Sequence changes in a minibinder against a C-type lectin-like protein

The target was a C-type lectin-like protein from Pelodiscus sinensis, possibly a single domain of it.

Target sequence: SGRKASGCRHGWMHYGDHCFRFFPQKVTWSAAEVQCQHHHPSAHLASILSERERDVVAHYLSMSTSYARVWIGLHNPNKDRTWVWTDGSLFRYDSWNPGEPNNRGGREFCVEVWAHTGKQSLKHTCSSKGAPSGPCVH

Starting minibinder: MKAKVVRVSITVSRDEDGVVSLKVRVEFDDGFYIEITAEIVGDDVSLLVDEEDYGEDESSEQIKAAFKILFKAARKYAKSQ

Co-folded model of the target and the binder:
Amino acid sequence: SGRKASGCRHGWMHYGDHCFRFFPQKVTWSAAEVQCQHHHPSAHLASILSERERDVVAHYLSMSTSYARVWIGLHNPNKDRTWVWTDGSLFRYDSWNPGEPNNRGGREFCVEVWAHTGKQSLKHTCSSKGAPSGPCVH
Amino acid sequence: MKAKVVRVSITVSRDEDGVVSLKVRVEFDDGFYIEITAEIVGDDVSLLVDEEDYGEDESSEQIKAAFKILFKAARKYAKSQ
């Protein structure tokens, strides 16, 4: 209820116990993850852990970019139905677009969010440069 | 029954170092609030998103309203420069 000072570096958004920042370069998912660590050694592509956080991040992204979709830190590194956040957060919350996830077994998929809503969608290949880096979180 | 907005406060300030702060506070009739502070230094914008006793429900309208007001105020400030 009192005034809260930001604990984040300049240029980052402070929400909850986390700092978020969007970087606009179009890169592959893997490059986006590495670029987050370049900006801050503890940073990863953002995890979305609750409905409220999804809403905040989506509106922040709407301020930050005109791109419809951006990367987030969700993928299936074991090439199965096990989804993993790169920042190590427990995967409990999801908000997939209708019909998703529709991944085929045996392949790695990476996840984008629609910037307007924060809803999740599979990207067919993690090497696509079709989305901006997406927000970094630490 | 969704909470209704009872007050919107928009504050623009500049400190001694020339840092511009744009603060938008939205207060609701149930006592909840959402406050977004934007600090502008050159081309960089920092945000602090603060809310009291957030609900776990799916109501995003309060957050959406606050960001929309912030966007409008930020554009107005930029045009006045």

All structures and effects described here were computed, and none was measured experimentally.

Trial 1. Four changes were made to the starting binder: E to K at position 39, V to M at 41, S to N at 46 and E to Y at 51. The variant ranked worse. Binder S46 had hydrogen-bonded to the backbone of target G11, while binder E51, in a loop, had hydrogen-bonded to target Y15 and formed a salt bridge with target R52. Tyrosine cannot supply that charge, but the variant could not be placed reliably and no single change could be blamed.

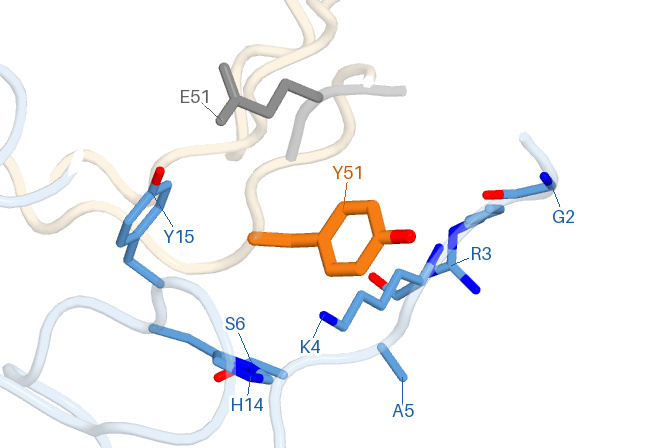
E to Y at position 51, overlaid on the earlier pose near target H14 and Y15, with the old side chain gray, the new one orange and target residues blue. Dashes in these pictures mark polar contacts in a single prediction; the text counts only contacts that most of the models share.

Trial 2. With L to N at position 47, E to G at 52, I to V at 63 and L to E at 70, the modelled interface deteriorated. Binder L47, in strand 4, had paired its backbone with target W12 and H14 and rested its side chain against target M13, Y60 and M63. The new pose was uncertain, but polar asparagine probably suited this hydrophobic patch poorly.

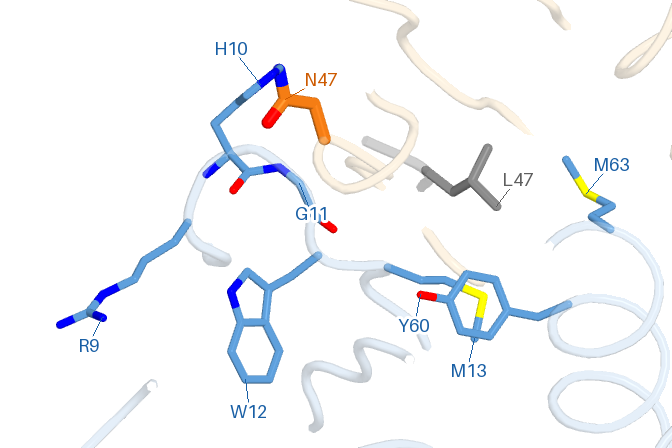
L to N at position 47, overlaid on the earlier pose near target W12, M13, Y60 and M63.

Trial 3. The changes D to P at position 44, E to L at 51, Y to H at 54 and F to Y at 67 were together predicted to destabilize the complex. No dependable pose emerged. Binder D44 and E51 had formed salt bridges with target R21 and R52, respectively, and removing both acids may have contributed.

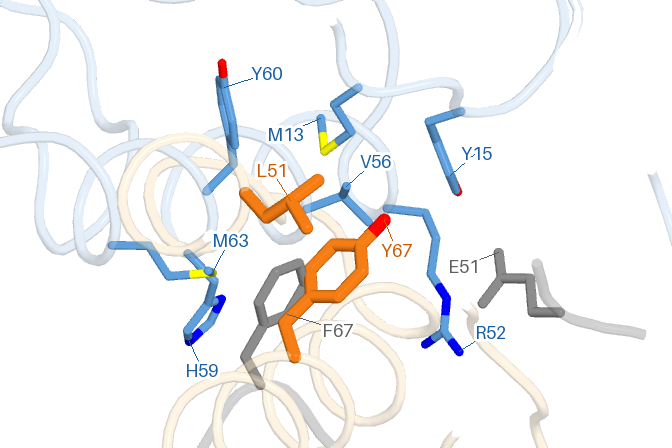
F to Y at position 67 and E to L at 51, overlaid on the earlier pose near target Y15, R52, H59 and M63.

Trial 4. A single change in the binder's helix, L to M at position 70, was predicted to weaken binding. The leucine had only grazed target M63, and the variant's placement was uncertain. So marginal a contact did not explain the result.

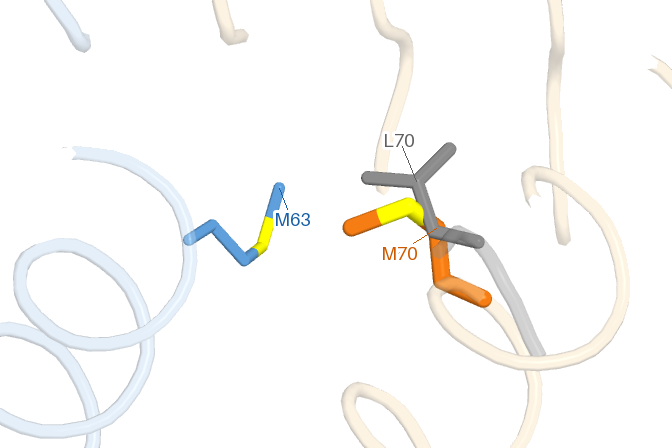
L to M at position 70, with target M63.

Trial 5. Changing E to P at position 58 gave a design that ranked worse. This binder loop residue had made no lasting contact with the target. Proline may have restricted the backbone leading into the helix, although no reliable pose was available to confirm this.

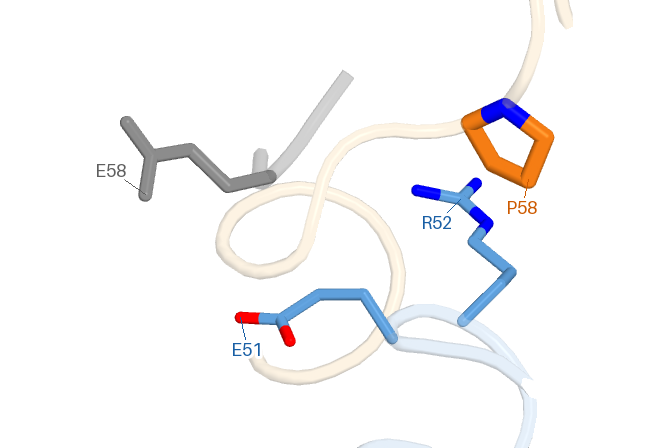
E to P at position 58, overlaid on the earlier pose near target E51 and R52.

Trial 6. The modelled interface deteriorated after F to R at position 67 and F to L at 71. Both binder phenylalanines had lain against target M63, and F67 also against target H59. The new arrangement was unresolved, but a charged side chain and a smaller one plausibly covered this surface less well than the rings.

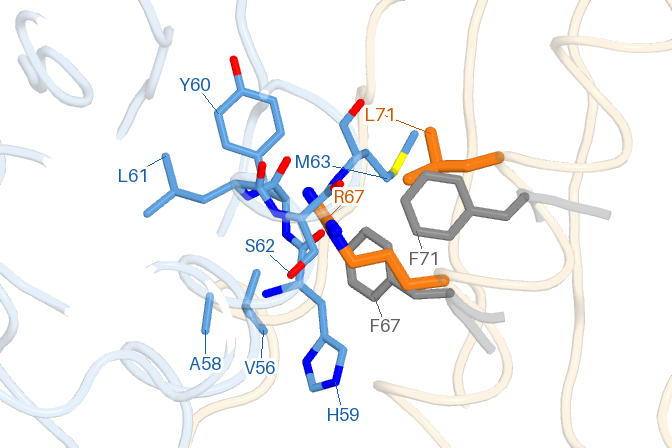
F to R at position 67 and F to L at 71, overlaid on the earlier pose near target H59, Y60 and M63.

Trial 7. The variant with G to D at position 55 was predicted to bind worse. The binder's glycine had no persistent target contact, and the variant could not be positioned with confidence. The loop may have needed glycine's conformational freedom.

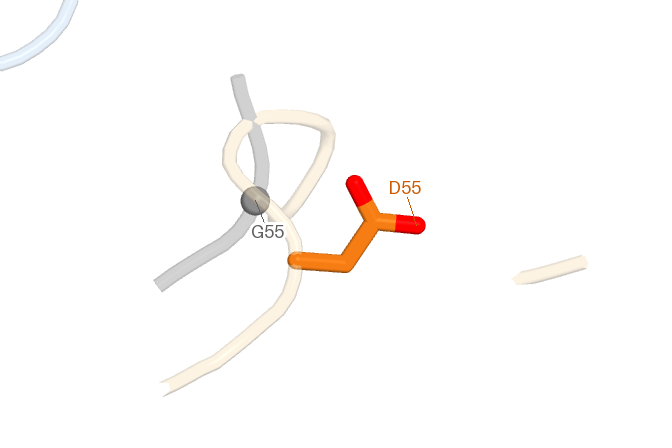
G to D at position 55, with no target residue close enough to draw.

Trial 8. Combining I to M at position 34 with E to H at 58 left the ranking about the same. Neither new side chain engaged the target consistently. Elsewhere, gains such as binder F71 against target Y60 appeared to offset losses such as the backbone bond from binder L47 to target W12. The starting design remained the running best.

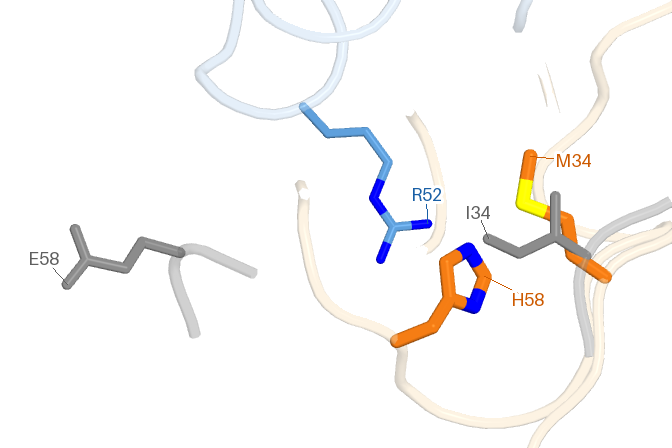
E to H at position 58 and I to M at 34 near target R52, with the old binder overlaid on the new pose.

Trial 9. The set D to N at position 44, I to R at 63, L to Y at 70 and F to E at 71 was predicted to destabilize the complex. Binder I63 had nestled against target R52 and V56, where arginine risked charge repulsion. The set also removed the acid facing target R21 and a ring covering target M63. Without a trustworthy pose, these effects could not be separated.

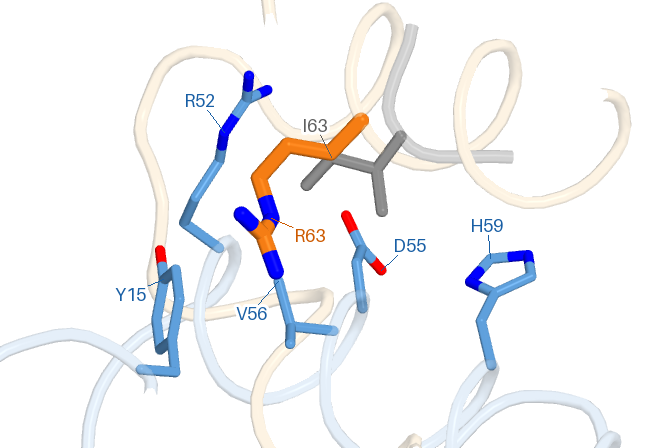
I to R at position 63, overlaid on the earlier pose near target R52, D55 and V56.

Trial 10. With Y to V at position 33, S to T at 59, I to L at 63 and F to R at 71, the design ranked worse and its placement was unclear. The backbone of binder S59 had hydrogen-bonded to target R52, which binder I63 also touched. Those two changes were conservative, so the charge replacing binder F71 beside target M63 was a plausible but unproven cause.

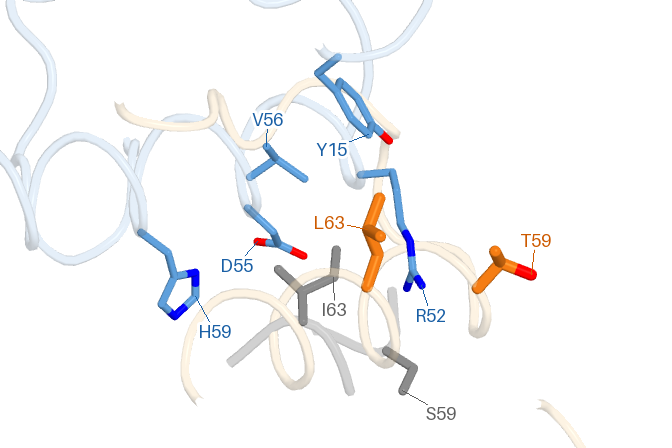
I to L at position 63 and S to T at 59, overlaid on the earlier pose near target R52 and V56.

Trial 11. Predicted binding worsened with D to E at position 29, S to D at 60, K to D at 64 and F to L at 67. Binder S60 had sat against target D55, and binder K64 and F67 against target H59. The pose was doubtful, but new acids near target D55 may have been repelled.

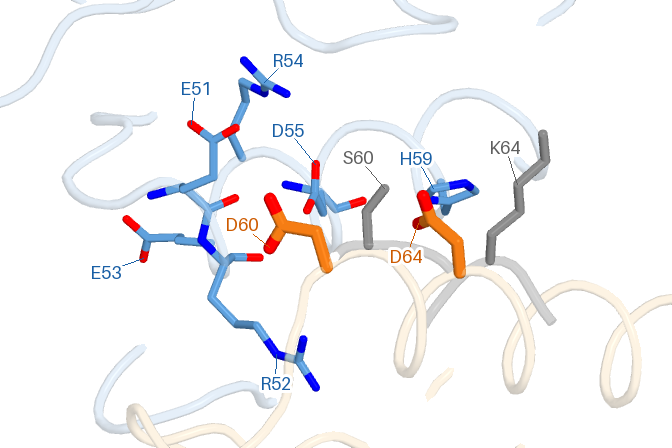
S to D at position 60 and K to D at 64, overlaid on the earlier pose near target D55 and H59.

Trial 12. Changing Y to W at position 33 left the modelled interface about as good as before. The tyrosine, in binder strand 3, had merely brushed target S1, and the larger ring found no regular partner. Binder E51 gained packing against target Y15 and binder E56 a backbone bond to target R52, but the change was not kept.

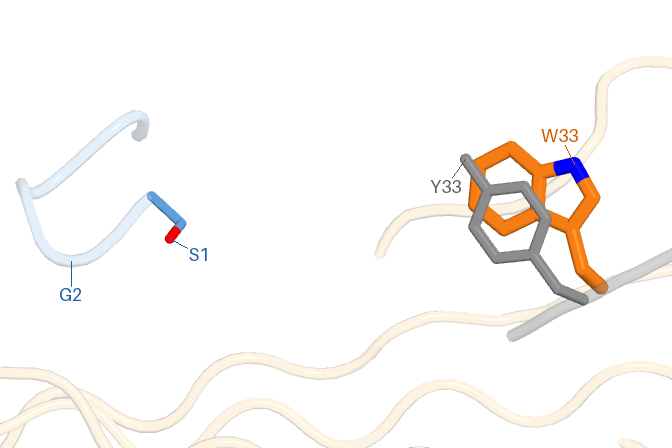
Y to W at position 33, with target S1 and G2.

Trial 13. The change Y to W at position 54 was predicted to stabilize the complex greatly. In this binder loop, tyrosine had scarcely reached target R52, whereas tryptophan packed against both R52 and V56 of the target helix. Its broader ring probably suited the long arginine side chain and the nonpolar valine. Binder E51 also gained packing with target Y15, the backbone of binder G55 bonded to target R52, and binder F67 replaced I63 against target V56. This design became the running best.

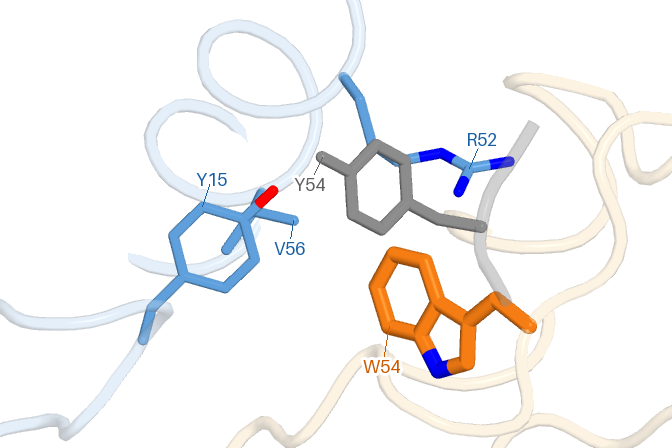
Y to W at position 54, with target Y15, R52 and V56.

Trial 14. Adding S to A at position 46, S to P at 60, F to I at 71 and R to D at 75 made the design rank far worse. Binder S46, S60 and R75 had hydrogen-bonded to the target's G11 backbone, D55 and M63 backbone, respectively. None of their replacements had a side-chain donor, which may explain the decline, although no credible pose was obtained.

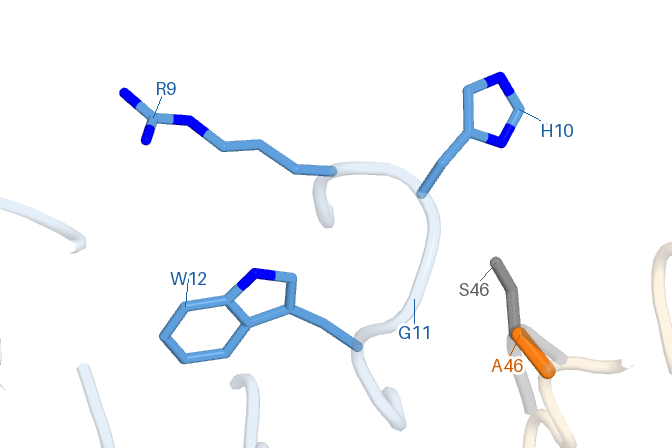
S to A at position 46, overlaid on the earlier pose near target H10, G11 and W12.

Trial 15. The modelled interface deteriorated sharply with L to Y at position 48, E to F at 51, W to Y at 54 and S to Q at 60. The variant's position was unresolved. Undoing the tryptophan probably contributed, given trial 13. Phenylalanine also could not keep binder E51's hydrogen bond to target Y15, and binder L48's fit against target K4 and H14 may have been disturbed.

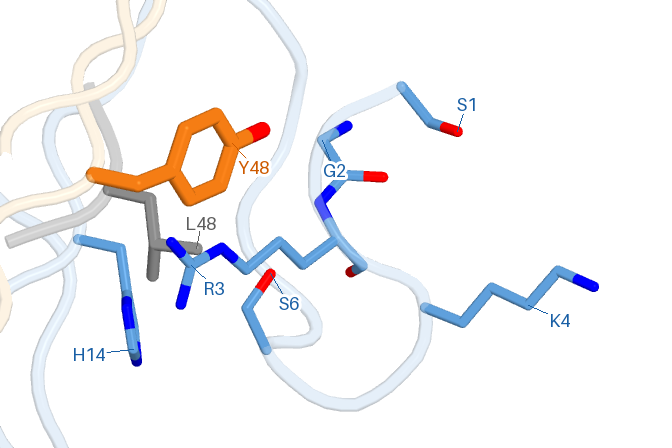
L to Y at position 48, with target K4, S6 and H14.

Trial 16. The variant carrying D to E at position 44, L to I at 48, D to N at 53 and K to A at 64 was predicted to bind better. Binder E44 retained the salt bridge with target R21, and binder I48 lay against target S6 instead of K4 and H14. Binder N53 had no stable contact, and A64 only skimmed target H59. Binder L47 and V49 gained packing with target M63 and V56, respectively, while the bonds from binder L47 to target W12 and binder D50 to target K4 were lost. Closer hydrophobic contact along strand 4 may have outweighed the losses, but no change was isolated. All four entered the running best.

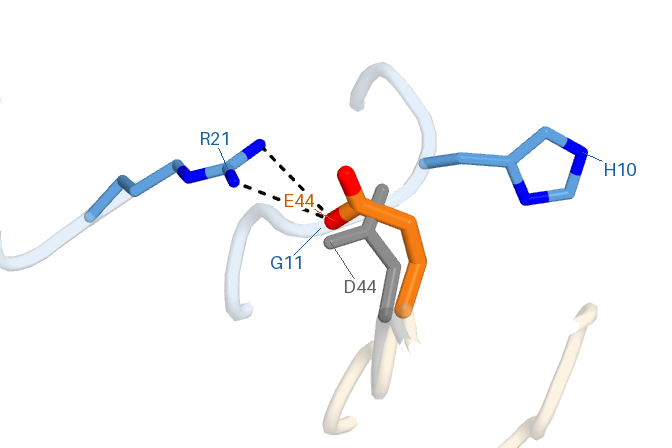
D to E at position 44, with target H10, G11 and R21.

Trial 17. With V to L at position 41 and E to V at 58, the modelled interface improved. Marginal contacts became packing contacts, with binder L41 against target H10 and binder V58 against target R52. Leucine's extra reach and valine's nonpolar surface may both have helped. Binder L47 regained its backbone bond to target W12, and the backbone bond to target R52 moved from binder G55 to E56, while binder V49 left target V56. Both changes were carried forward.

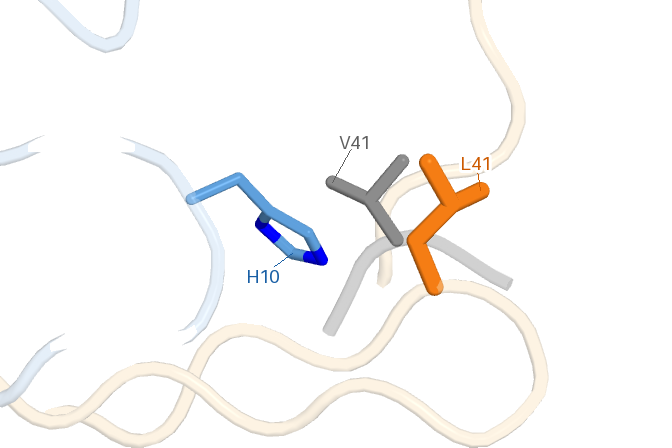
V to L at position 41, with target H10.

Trial 18. The pair V to A at position 12 and F to P at 32 ranked worse. Neither binder strand position contacted the target consistently, before or after. Binder E39 lost its packing with target R3, while binder G55 regained a backbone bond to target R52. The effect was probably indirect, since proline disrupts strand hydrogen bonding and alanine fills less space.

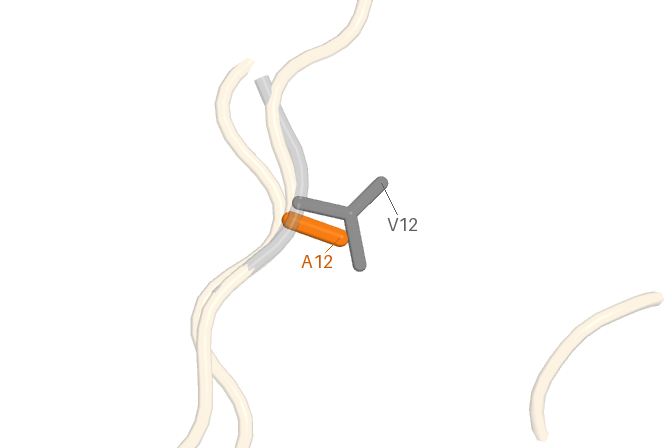
V to A at position 12, with no target residue close enough to draw.

Trial 19. The changes I to S at position 48, E to V at 51, A to D at 64 and F to L at 67 were predicted to destabilize the complex severely. Binder I48 had contacted target S6, binder E51 target Y15 and R52, and binder F67 target V56 and H59. The variant had no reliable placement, but losing an acid and shrinking two hydrophobic side chains probably weakened several parts of the modelled interface.

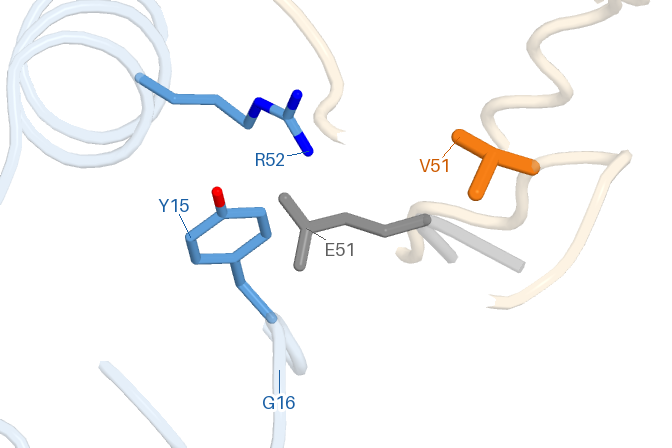
E to V at position 51, overlaid on the earlier pose near target Y15, G16 and R52.

The best design overall came from trial 17 and combined the changes of trials 13, 16 and 17. It ranked far better than the start, and its interface was predicted with confidence.

Final minibinder: MKAKVVRVSITVSRDEDGVVSLKVRVEFDDGFYIEITAEILGDEVSLIVDEENWGEDVSSEQIAAAFKILFKAARKYAKSQ

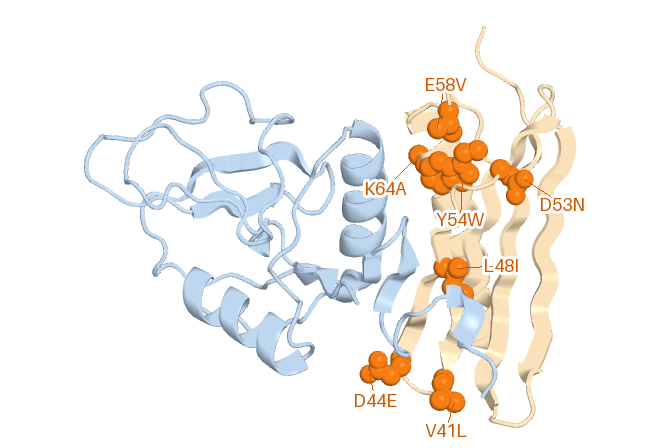
The final complex, with the target pale blue, the binder pale orange and side chains that differ from the start as orange spheres.

The predictions favored a binder strand paired with the backbone of target W12 and H14, with hydrophobic binder L47 and V49 covering target M13, Y15 and M63. Beside these, binder S46 hydrogen-bonded to target H10 and G11, and aliphatic binder L41 and I48 met target H10 and S6. Acids at binder positions 44 and 51 matched target R21 and R52.

Against the target helix, the clearest preference was tryptophan at binder position 54, covering target R52 and V56. The favored design also had valine at 58 beside target R52, serine at 60 bonding to target D55, and phenylalanines at 67 and 71 over target V56, H59 and M63.

The predictions disfavored removing those acids or rings, placing polar or charged groups on the hydrophobic patch, adding acid near target D55 and introducing proline, although most of this evidence came from combined changes with uncertain poses. Methionine at binder position 70, proline at 58 and aspartate at 55 each ranked worse alone, so even positions with little target contact could not be assumed free to vary.